# Shaping a minibinder against a DUF488 protein

The target, a DUF488 domain-containing protein from Betaproteobacteria (possibly a single domain of it): MSTVYTIGFTRKPAATFFGMLKQAGVKTVIDTRVNNISQLAGFSKREDLRYFLEAICNIDYVESKGLAPEKNILKRYQQKELTWEAYAAEYTNGLVRKNAERLVDQAIVDQGCLLCSEHFPHHCHRRLAAEYLQAHWGKTFEIRHLVDLE

The starting design, a minibinder of 73 residues: MKNFTKKQKALLKVAAKMTGEEEPSEAMMERLKSLSLEEIVDAIIEEFLEIDYAPLDELRKELEEAIKEAENQ

Predicted complex (target, then binder):
Amino acid sequence: MSTVYTIGFTRKPAATFFGMLKQAGVKTVIDTRVNNISQLAGFSKREDLRYFLEAICNIDYVESKGLAPEKNILKRYQQKELTWEAYAAEYTNGLVRKNAERLVDQAIVDQGCLLCSEHFPHHCHRRLAAEYLQAHWGKTFEIRHLVDLE
Amino acid sequence: MKNFTKKQKALLKVAAKMTGEEEPSEAMMERLKSLSLEEIVDAIIEEFLEIDYAPLDELRKELEEAIKEAENQ
Repeated sequence: MSTVYTIGFTRKPAATFFGMLKQAGVKTVIDTRVNNISQLAGFSKREDLRYFLEAICNIDYVESKGLAPEKNILKRYQQKELTWEAYAAEYTNGLVRKNAERLVDQAIVDQGCLLCSEHFPHHCHRRLAAEYLQAHWGKTFEIRHLVDLE
Repeated sequence: MKNFTKKQKALLKVAAKMTGEEEPSEAMMERLKSLSLEEIVDAIIEEFLEIDYAPLDELRKELEEAIKEAENQ
């Protein structure tokens, strides 16, 4: 049984974010962001996040540019130039074109957690990425979205 | 949140919530003081644009609703 997790870093304190990853048994956080170096991201700025994951949780951190959306389509969606449906289609077509399943290590994705910014997965590329990988690796590769709504 | 109107405080509260905080940080308050309501909304939107937050239309709507609720109280 293989599992890929997803998580977003907004709308939760750092303690909750790291706690959810530890409780789920995540082994590796896989950063799927286009911009992960912004000083506005706080604890989720790449170098700080890597340090905190290792120091607090003993969790590894890797980046996956192959699972990141193209900057242009992300910006067009952010600016309301694309509907969610159009953005999702363009993002998914991008994964197909670059054979993204060959750009990540299945062994790292197993018990790994795809990271993006959004709190909910339903309008986030992390859900589409997880579904894409599951389609290529089989339905025994389960998806679990870590959401702390309360 | 000294020196902020009720509507400005509502906007800052949404921004704090988005970062997982109960209150806006001192840095956020310092950066946003002296801005109009429209300028504060735009600044918050730009912050979350820069960290790959995709559903900015939902965030803008949330900010606008916060102003409206503060206005009606």

The site consists mostly of target loops, with a helix alongside. The target's F9, L40 and A41 form a nonpolar patch that meets the binder's third helix. The following binder loop, D52 to P55, hydrogen bonds to the target's V34, N35, Q78, S117 and E118, while the binder's first and fourth helices both reach the target's R11.

Each trial makes one or two replacements in the running best, initially the starting design. All structures and outcomes here are predictions from models, and none has been checked by experiment.

## Trial 1: E58Y

E58, in the binder's fourth helix, hydrogen bonds to the target's H123. With tyrosine in its place, predicted affinity is lower, and the starting design stays. The variant cannot be placed reliably on the target, but a bulky ring may be a poor substitute for a carboxylate beside histidine.

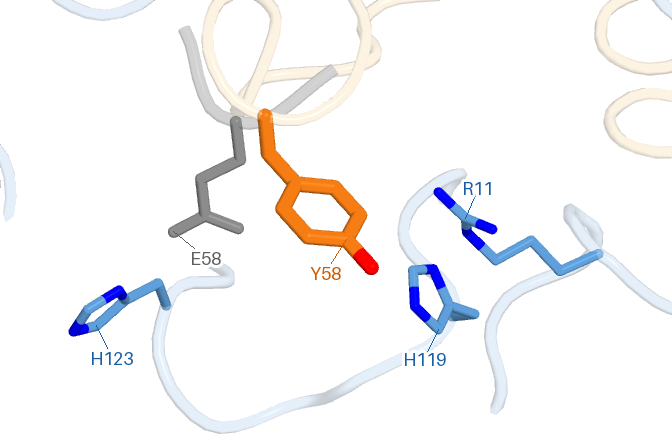
E58Y, with the old side chain in gray, the new one in orange, and the target's R11, H119 and H123 in blue. Throughout, dashed lines are the polar contacts of just the one model drawn; the text follows the consensus of the predictions, so the two can differ.

## Trial 2: E47I

E47, in the binder's third helix, rests against the target's L40. The isoleucine variant ranks higher and becomes the running best. I47 touches the same leucine, so the gain probably comes from giving a nonpolar side chain a nonpolar partner in place of a charge.

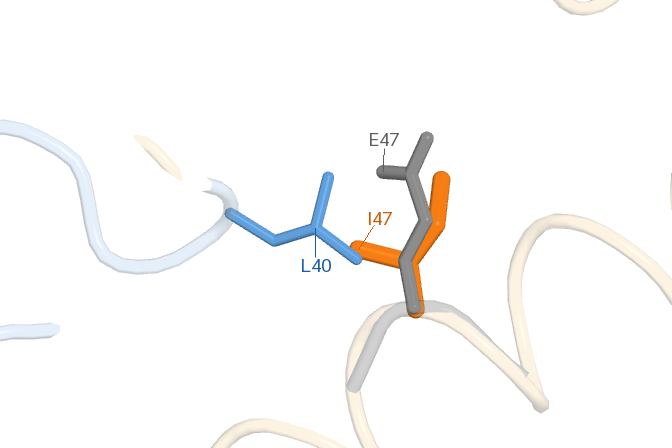
E47I beside the target's L40.

## Trial 3: G20D and E58I

Aspartate replaces G20, a binder loop residue that grazes the target's R11, K12 and P13, and isoleucine replaces E58, the partner of target H123. Computed binding goes down sharply, and neither is kept. No dependable arrangement emerges. Lost glycine flexibility, the lost hydrogen bond or both could be responsible.

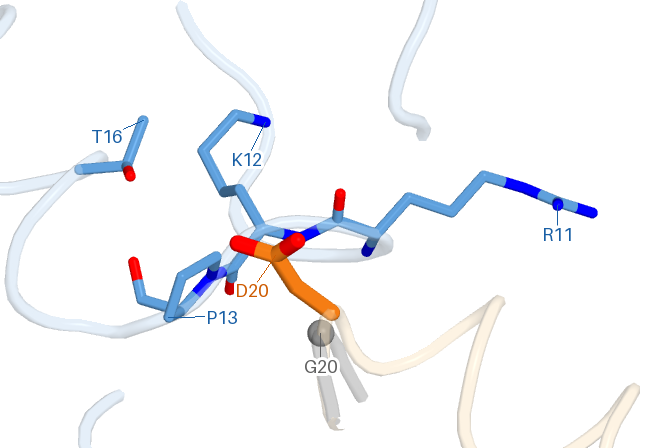
G20D, laid onto the earlier design's pose, near the target's R11, K12, P13 and T16.

## Trial 4: R31G

R31, in the binder's second helix, makes only glancing contact with the target's L40. The glycine variant ranks far lower and is discarded. Its position on the target is uncertain, and so faint a contact does not explain the loss. Glycine may destabilize the helix itself.

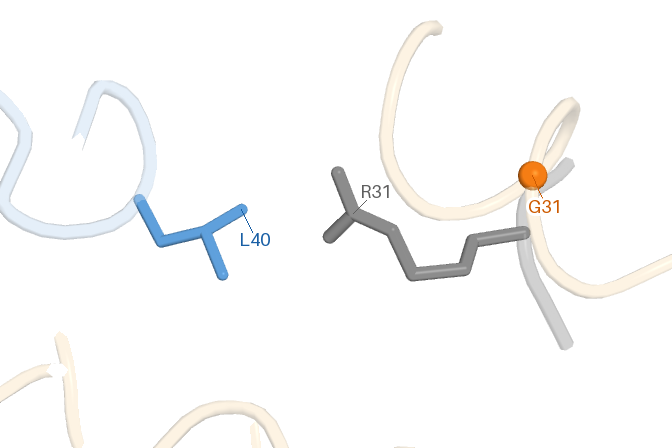
R31G near the target's L40.

## Trial 5: L56S

L56, in the binder's fourth helix, lies against the target's Q78. Predicted affinity is much lower with serine, so leucine stays. The complex is no longer modelled with confidence. A small polar side chain plausibly offers too little surface to support this contact.

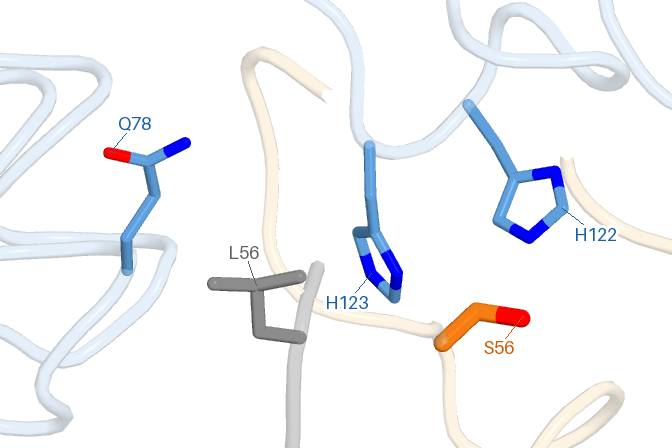
L56S, laid onto the earlier pose, with the target's Q78, H122 and H123.

## Trial 6: A54G and D57E

The binder's loop residue A54 touches target Y77 and hydrogen bonds through its backbone to target E118. D57, in the fourth helix, meets target K80. With glycine and glutamate in their respective places, the design ranks far lower and is dropped. It has no clear bound geometry. Glycine may loosen the loop, or the longer acid may fit poorly; the trial cannot separate them.

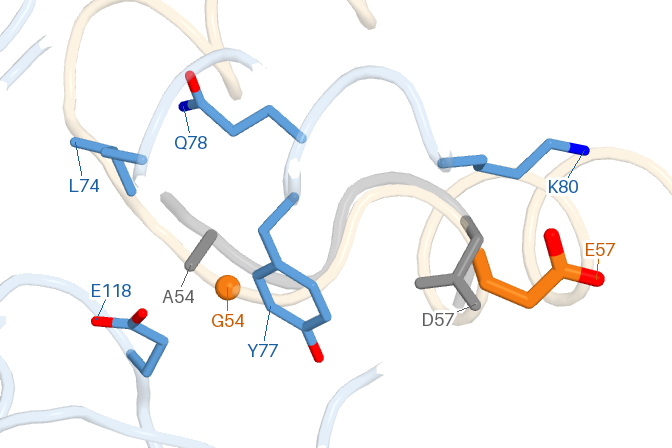
A54G and D57E, laid onto the earlier pose, with the target's Y77, K80 and E118.

## Trial 7: E58F

Phenylalanine now replaces the binder glutamate that hydrogen bonds to target H123. Computed binding goes down steeply, and E58 remains. No trustworthy placement is found. Every variant lacking this glutamate has lost ground, which suggests that its polar interaction matters. Tyrosine's hydroxyl may account for the milder loss in trial 1.

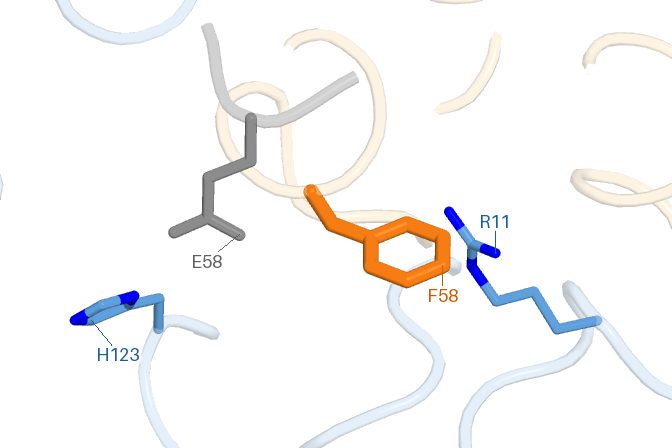
E58F, laid onto the earlier pose, with the target's R11 and H123.

## Trial 8: P55D and L56V

Aspartate replaces the binder's loop residue P55, which leans on target E118, and valine replaces L56 beside target Q78. The design ranks about the same, and the running best is unchanged.

D55 hydrogen bonds to target H123 and, through its backbone, to target E118, while V56 still meets target Q78. Binder D57 gains a salt bridge to target K80, and the backbone bond to target S117 from binder D52 gives way to one from I51. Binder I47 loses target L40, and binder L49 loses its bond to target Q78. Gains and losses appear to cancel.

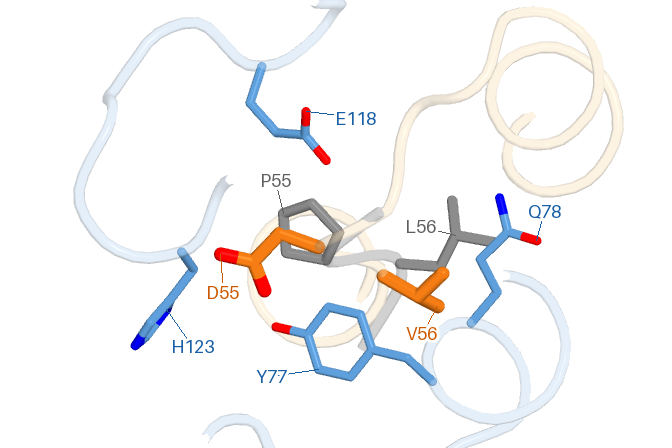
P55D and L56V with the target's Y77, Q78, E118 and H123.

## Trial 9: E50I and L56E

E50, in the binder's third helix, touches target L40 and makes a backbone hydrogen bond to target N35. It becomes isoleucine, while L56, against target Q78, becomes glutamate. Predicted affinity is far lower, and both are discarded. The binding mode is unresolved. A preference for nonpolar residues at position 56 would fit the serine and valine variants too, although E50I may contribute.

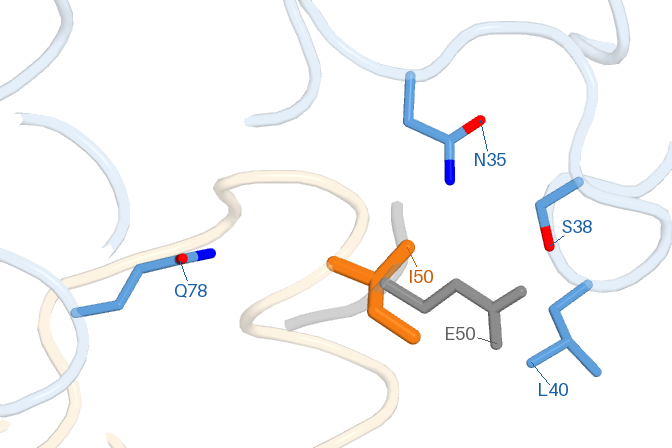
E50I, laid onto the earlier pose, with the target's N35, S38, L40 and Q78.

## Trial 10: E62V

E62, in the binder's fourth helix, forms a salt bridge with target R11. With valine the design ranks far lower, so glutamate is retained. The variant has no convincing bound position. Valine cannot pair with arginine, and that charge pair probably helps anchor the helix.

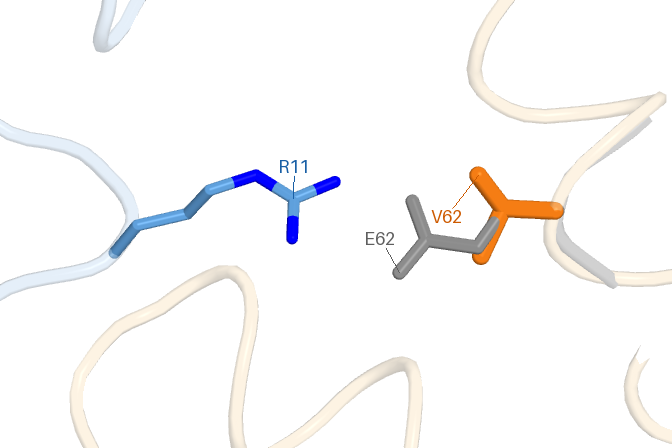
E62V, laid onto the earlier pose, beside the target's R11.

## Trial 11: G20S and D57T

Serine replaces the binder's G20, at the fringe of target R11, K12 and P13, and threonine replaces D57, against target K80. Computed binding goes down a long way, and neither is carried forward. The modelled complex is unreliable. The loop may need glycine, or the lysine may favor aspartate, but neither position has been varied alone.

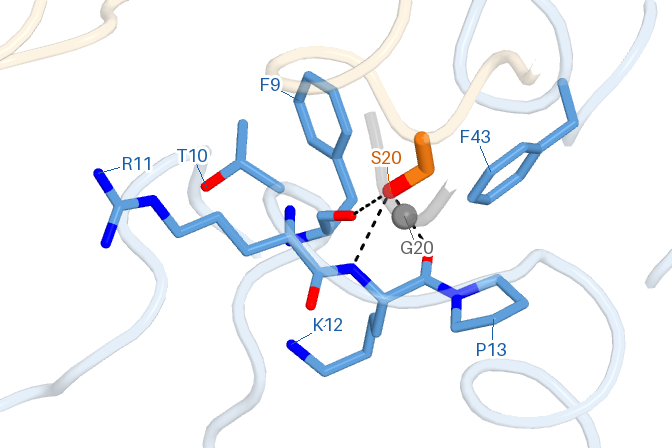
G20S near the target's T10, R11, K12 and P13.

## Trial 12: L49E

L49, in the binder's third helix, lies against target Q78 and hydrogen bonds to it through the backbone. Predicted affinity is higher with glutamate, which joins I47 in the running best. E49 keeps the backbone bond and adds a salt bridge to target K75, the likely source of the gain.

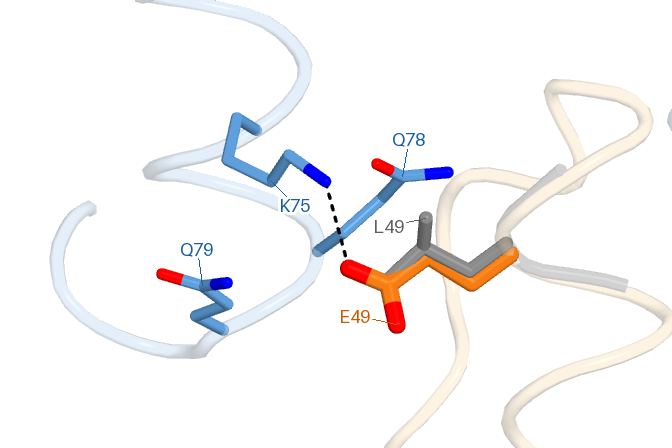
L49E with the target's K75, Q78 and Q79.

## Trial 13: E49D

Aspartate shortens the binder's new E49, which pairs with target K75 and bonds to target Q78. The design ranks far lower, and E49 stays. Both interactions persist, so the local contacts do not explain the drop. Binder K17 comes near the similarly charged target R11, and aspartate suits helices less well than glutamate; either might contribute.

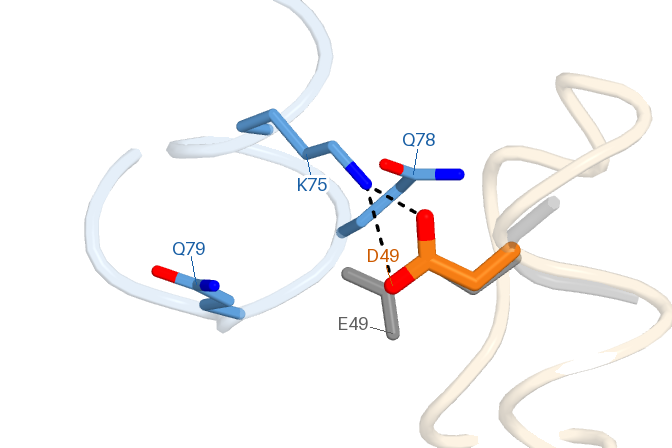
E49D with the target's K75, Q78 and Q79.

## Trial 14: P55H

Histidine replaces P55, the binder loop residue resting on target E118. Computed binding goes down markedly, and proline is kept. No well-defined complex results. Because aspartate was tolerated here alongside L56V, histidine's bulk is a likelier cause than the loss of proline alone.

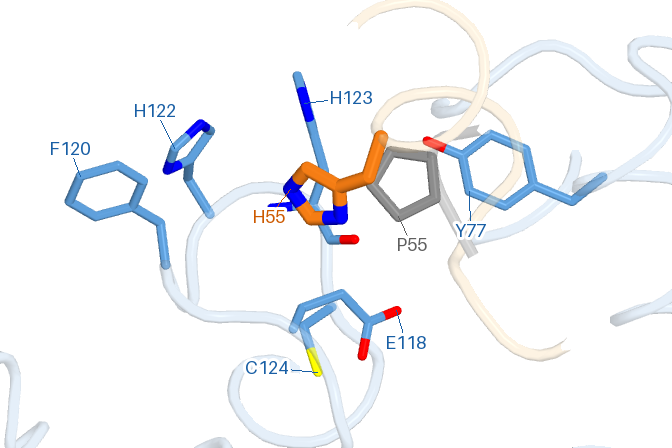
P55H, laid onto the earlier pose, with the target's Y77, E118, F120 and H123.

## Trial 15: I51M

I51, in the binder's third helix, sits on the target's F9, L40 and A41. With methionine, predicted affinity is essentially unchanged, and the running best keeps isoleucine. M51 covers the same patch. Binder M18 gains contact with target T10, and binder D52 adds interactions with target R33 and N35. Binder E50 loses its links to target N35 and S38, perhaps offsetting these gains.

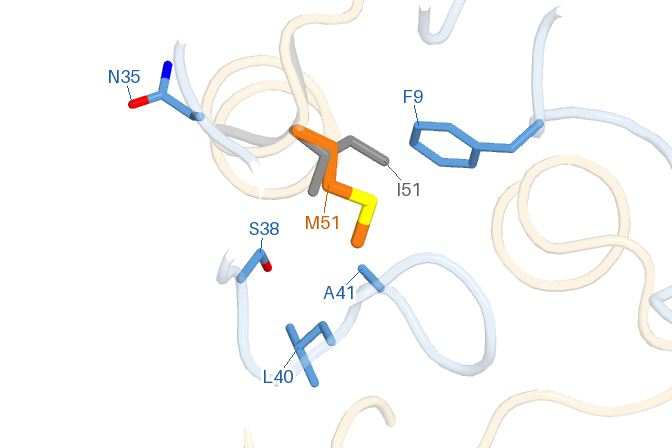
I51M with the target's F9, N35, S38, L40 and A41.

## Trial 16: A54S

Serine adds a hydroxyl to the binder's A54, which touches target Y77 and makes a backbone bond to target E118. The design ranks lower and is set aside. S54 keeps both interactions and adds a hydrogen bond to target E118. Binder T19, I51 and Y53 also gain contacts, while binder E50 loses target S38 and L40. That loss, or the cost of removing water from the hydroxyl, may outweigh the new bonds.

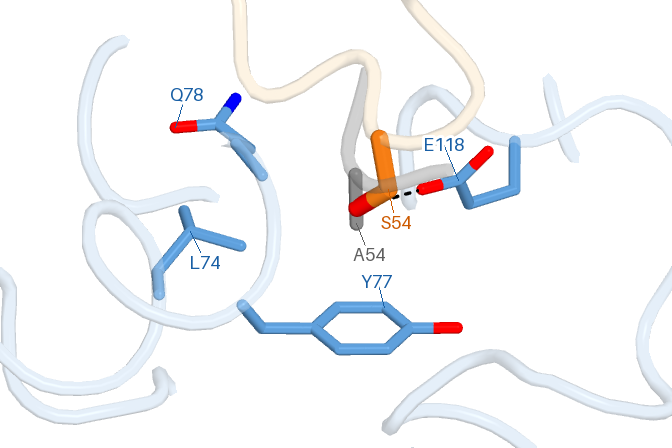
A54S with the target's L74, Y77, Q78 and E118.

## Trial 17: T19V and I51M

Valine replaces T19, a residue of the binder's first helix that just brushes target K12, and methionine again replaces I51 on target F9, L40 and A41. Computed binding goes up substantially, making this the running best.

V19 now rests on target A41, and M51 covers the patch and extends to target S38. The binder's M18, M28 and D52 gain contacts with the target's T10, L40 and R33, respectively, while binder E50 loses target N35 and S38. Since I51M alone was neutral, T19V makes the difference, either by itself or in cooperation with methionine. Exchanging its hydroxyl for a methyl group plausibly helps enclose the nonpolar patch.

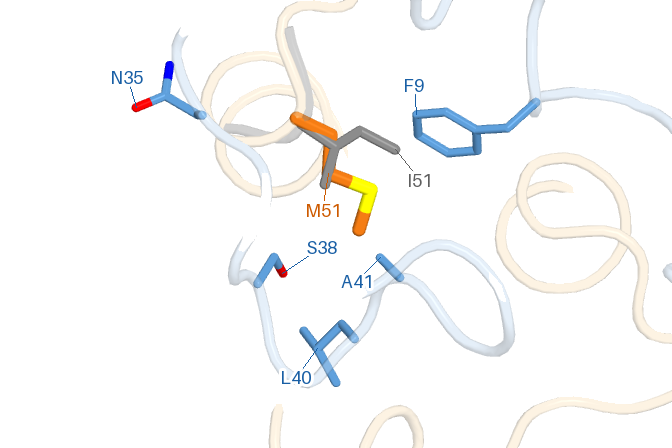
I51M among the target's F9, N35, S38, L40 and A41.

## The final design

The overall best comes from trial 17. It carries T19V, E47I, L49E and I51M, ranks far higher than the start, and has a confidently predicted interface.

Final sequence: MKNFTKKQKALLKVAAKMVGEEEPSEAMMERLKSLSLEEIVDAIIEIFEEMDYAPLDELRKELEEAIKEAENQ

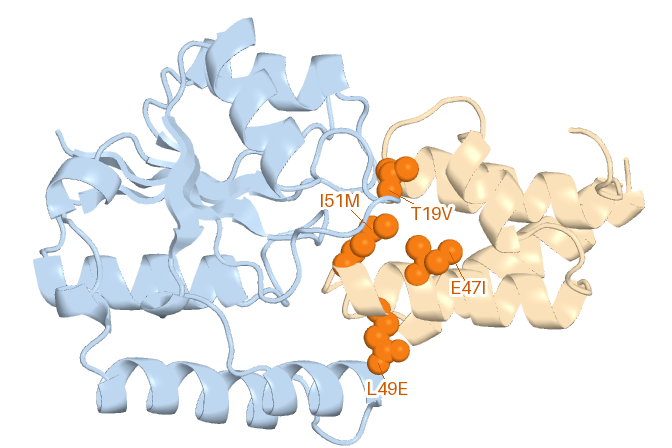
The final complex, with the target in pale blue, the binder in pale orange, and side chains that differ from the start as orange spheres.

## What this target wants from a binder

The predictions favor nonpolar side chains around the target's F9, L40 and A41, supplied here by the binder's V19, M28, I47 and M51. Around this patch they favor acids facing the target's basic residues: binder E49 with target K75, binder E62 with target R11 and, less certainly, binder D57 with target K80. Charge alone is insufficient, since aspartate at position 49 fares much worse than glutamate.

The binder's D52 to P55 loop carries much of the modelled hydrogen bonding, and binder M18 pairs backbone to backbone with target R11. In and beside that loop, the predictions favor alanine at 54, a compact residue such as proline at 55, and a nonpolar one at 56. They also favor glutamate at 58, although its bond to target H123 is not among the final contacts.

The predictions argue against aromatic rings at binder position 58, histidine at 55, serine at 54 or 56, valine at 62 and glycine at helical position 31. Keeping the binder's G20 is prudent, though that evidence comes only from paired replacements.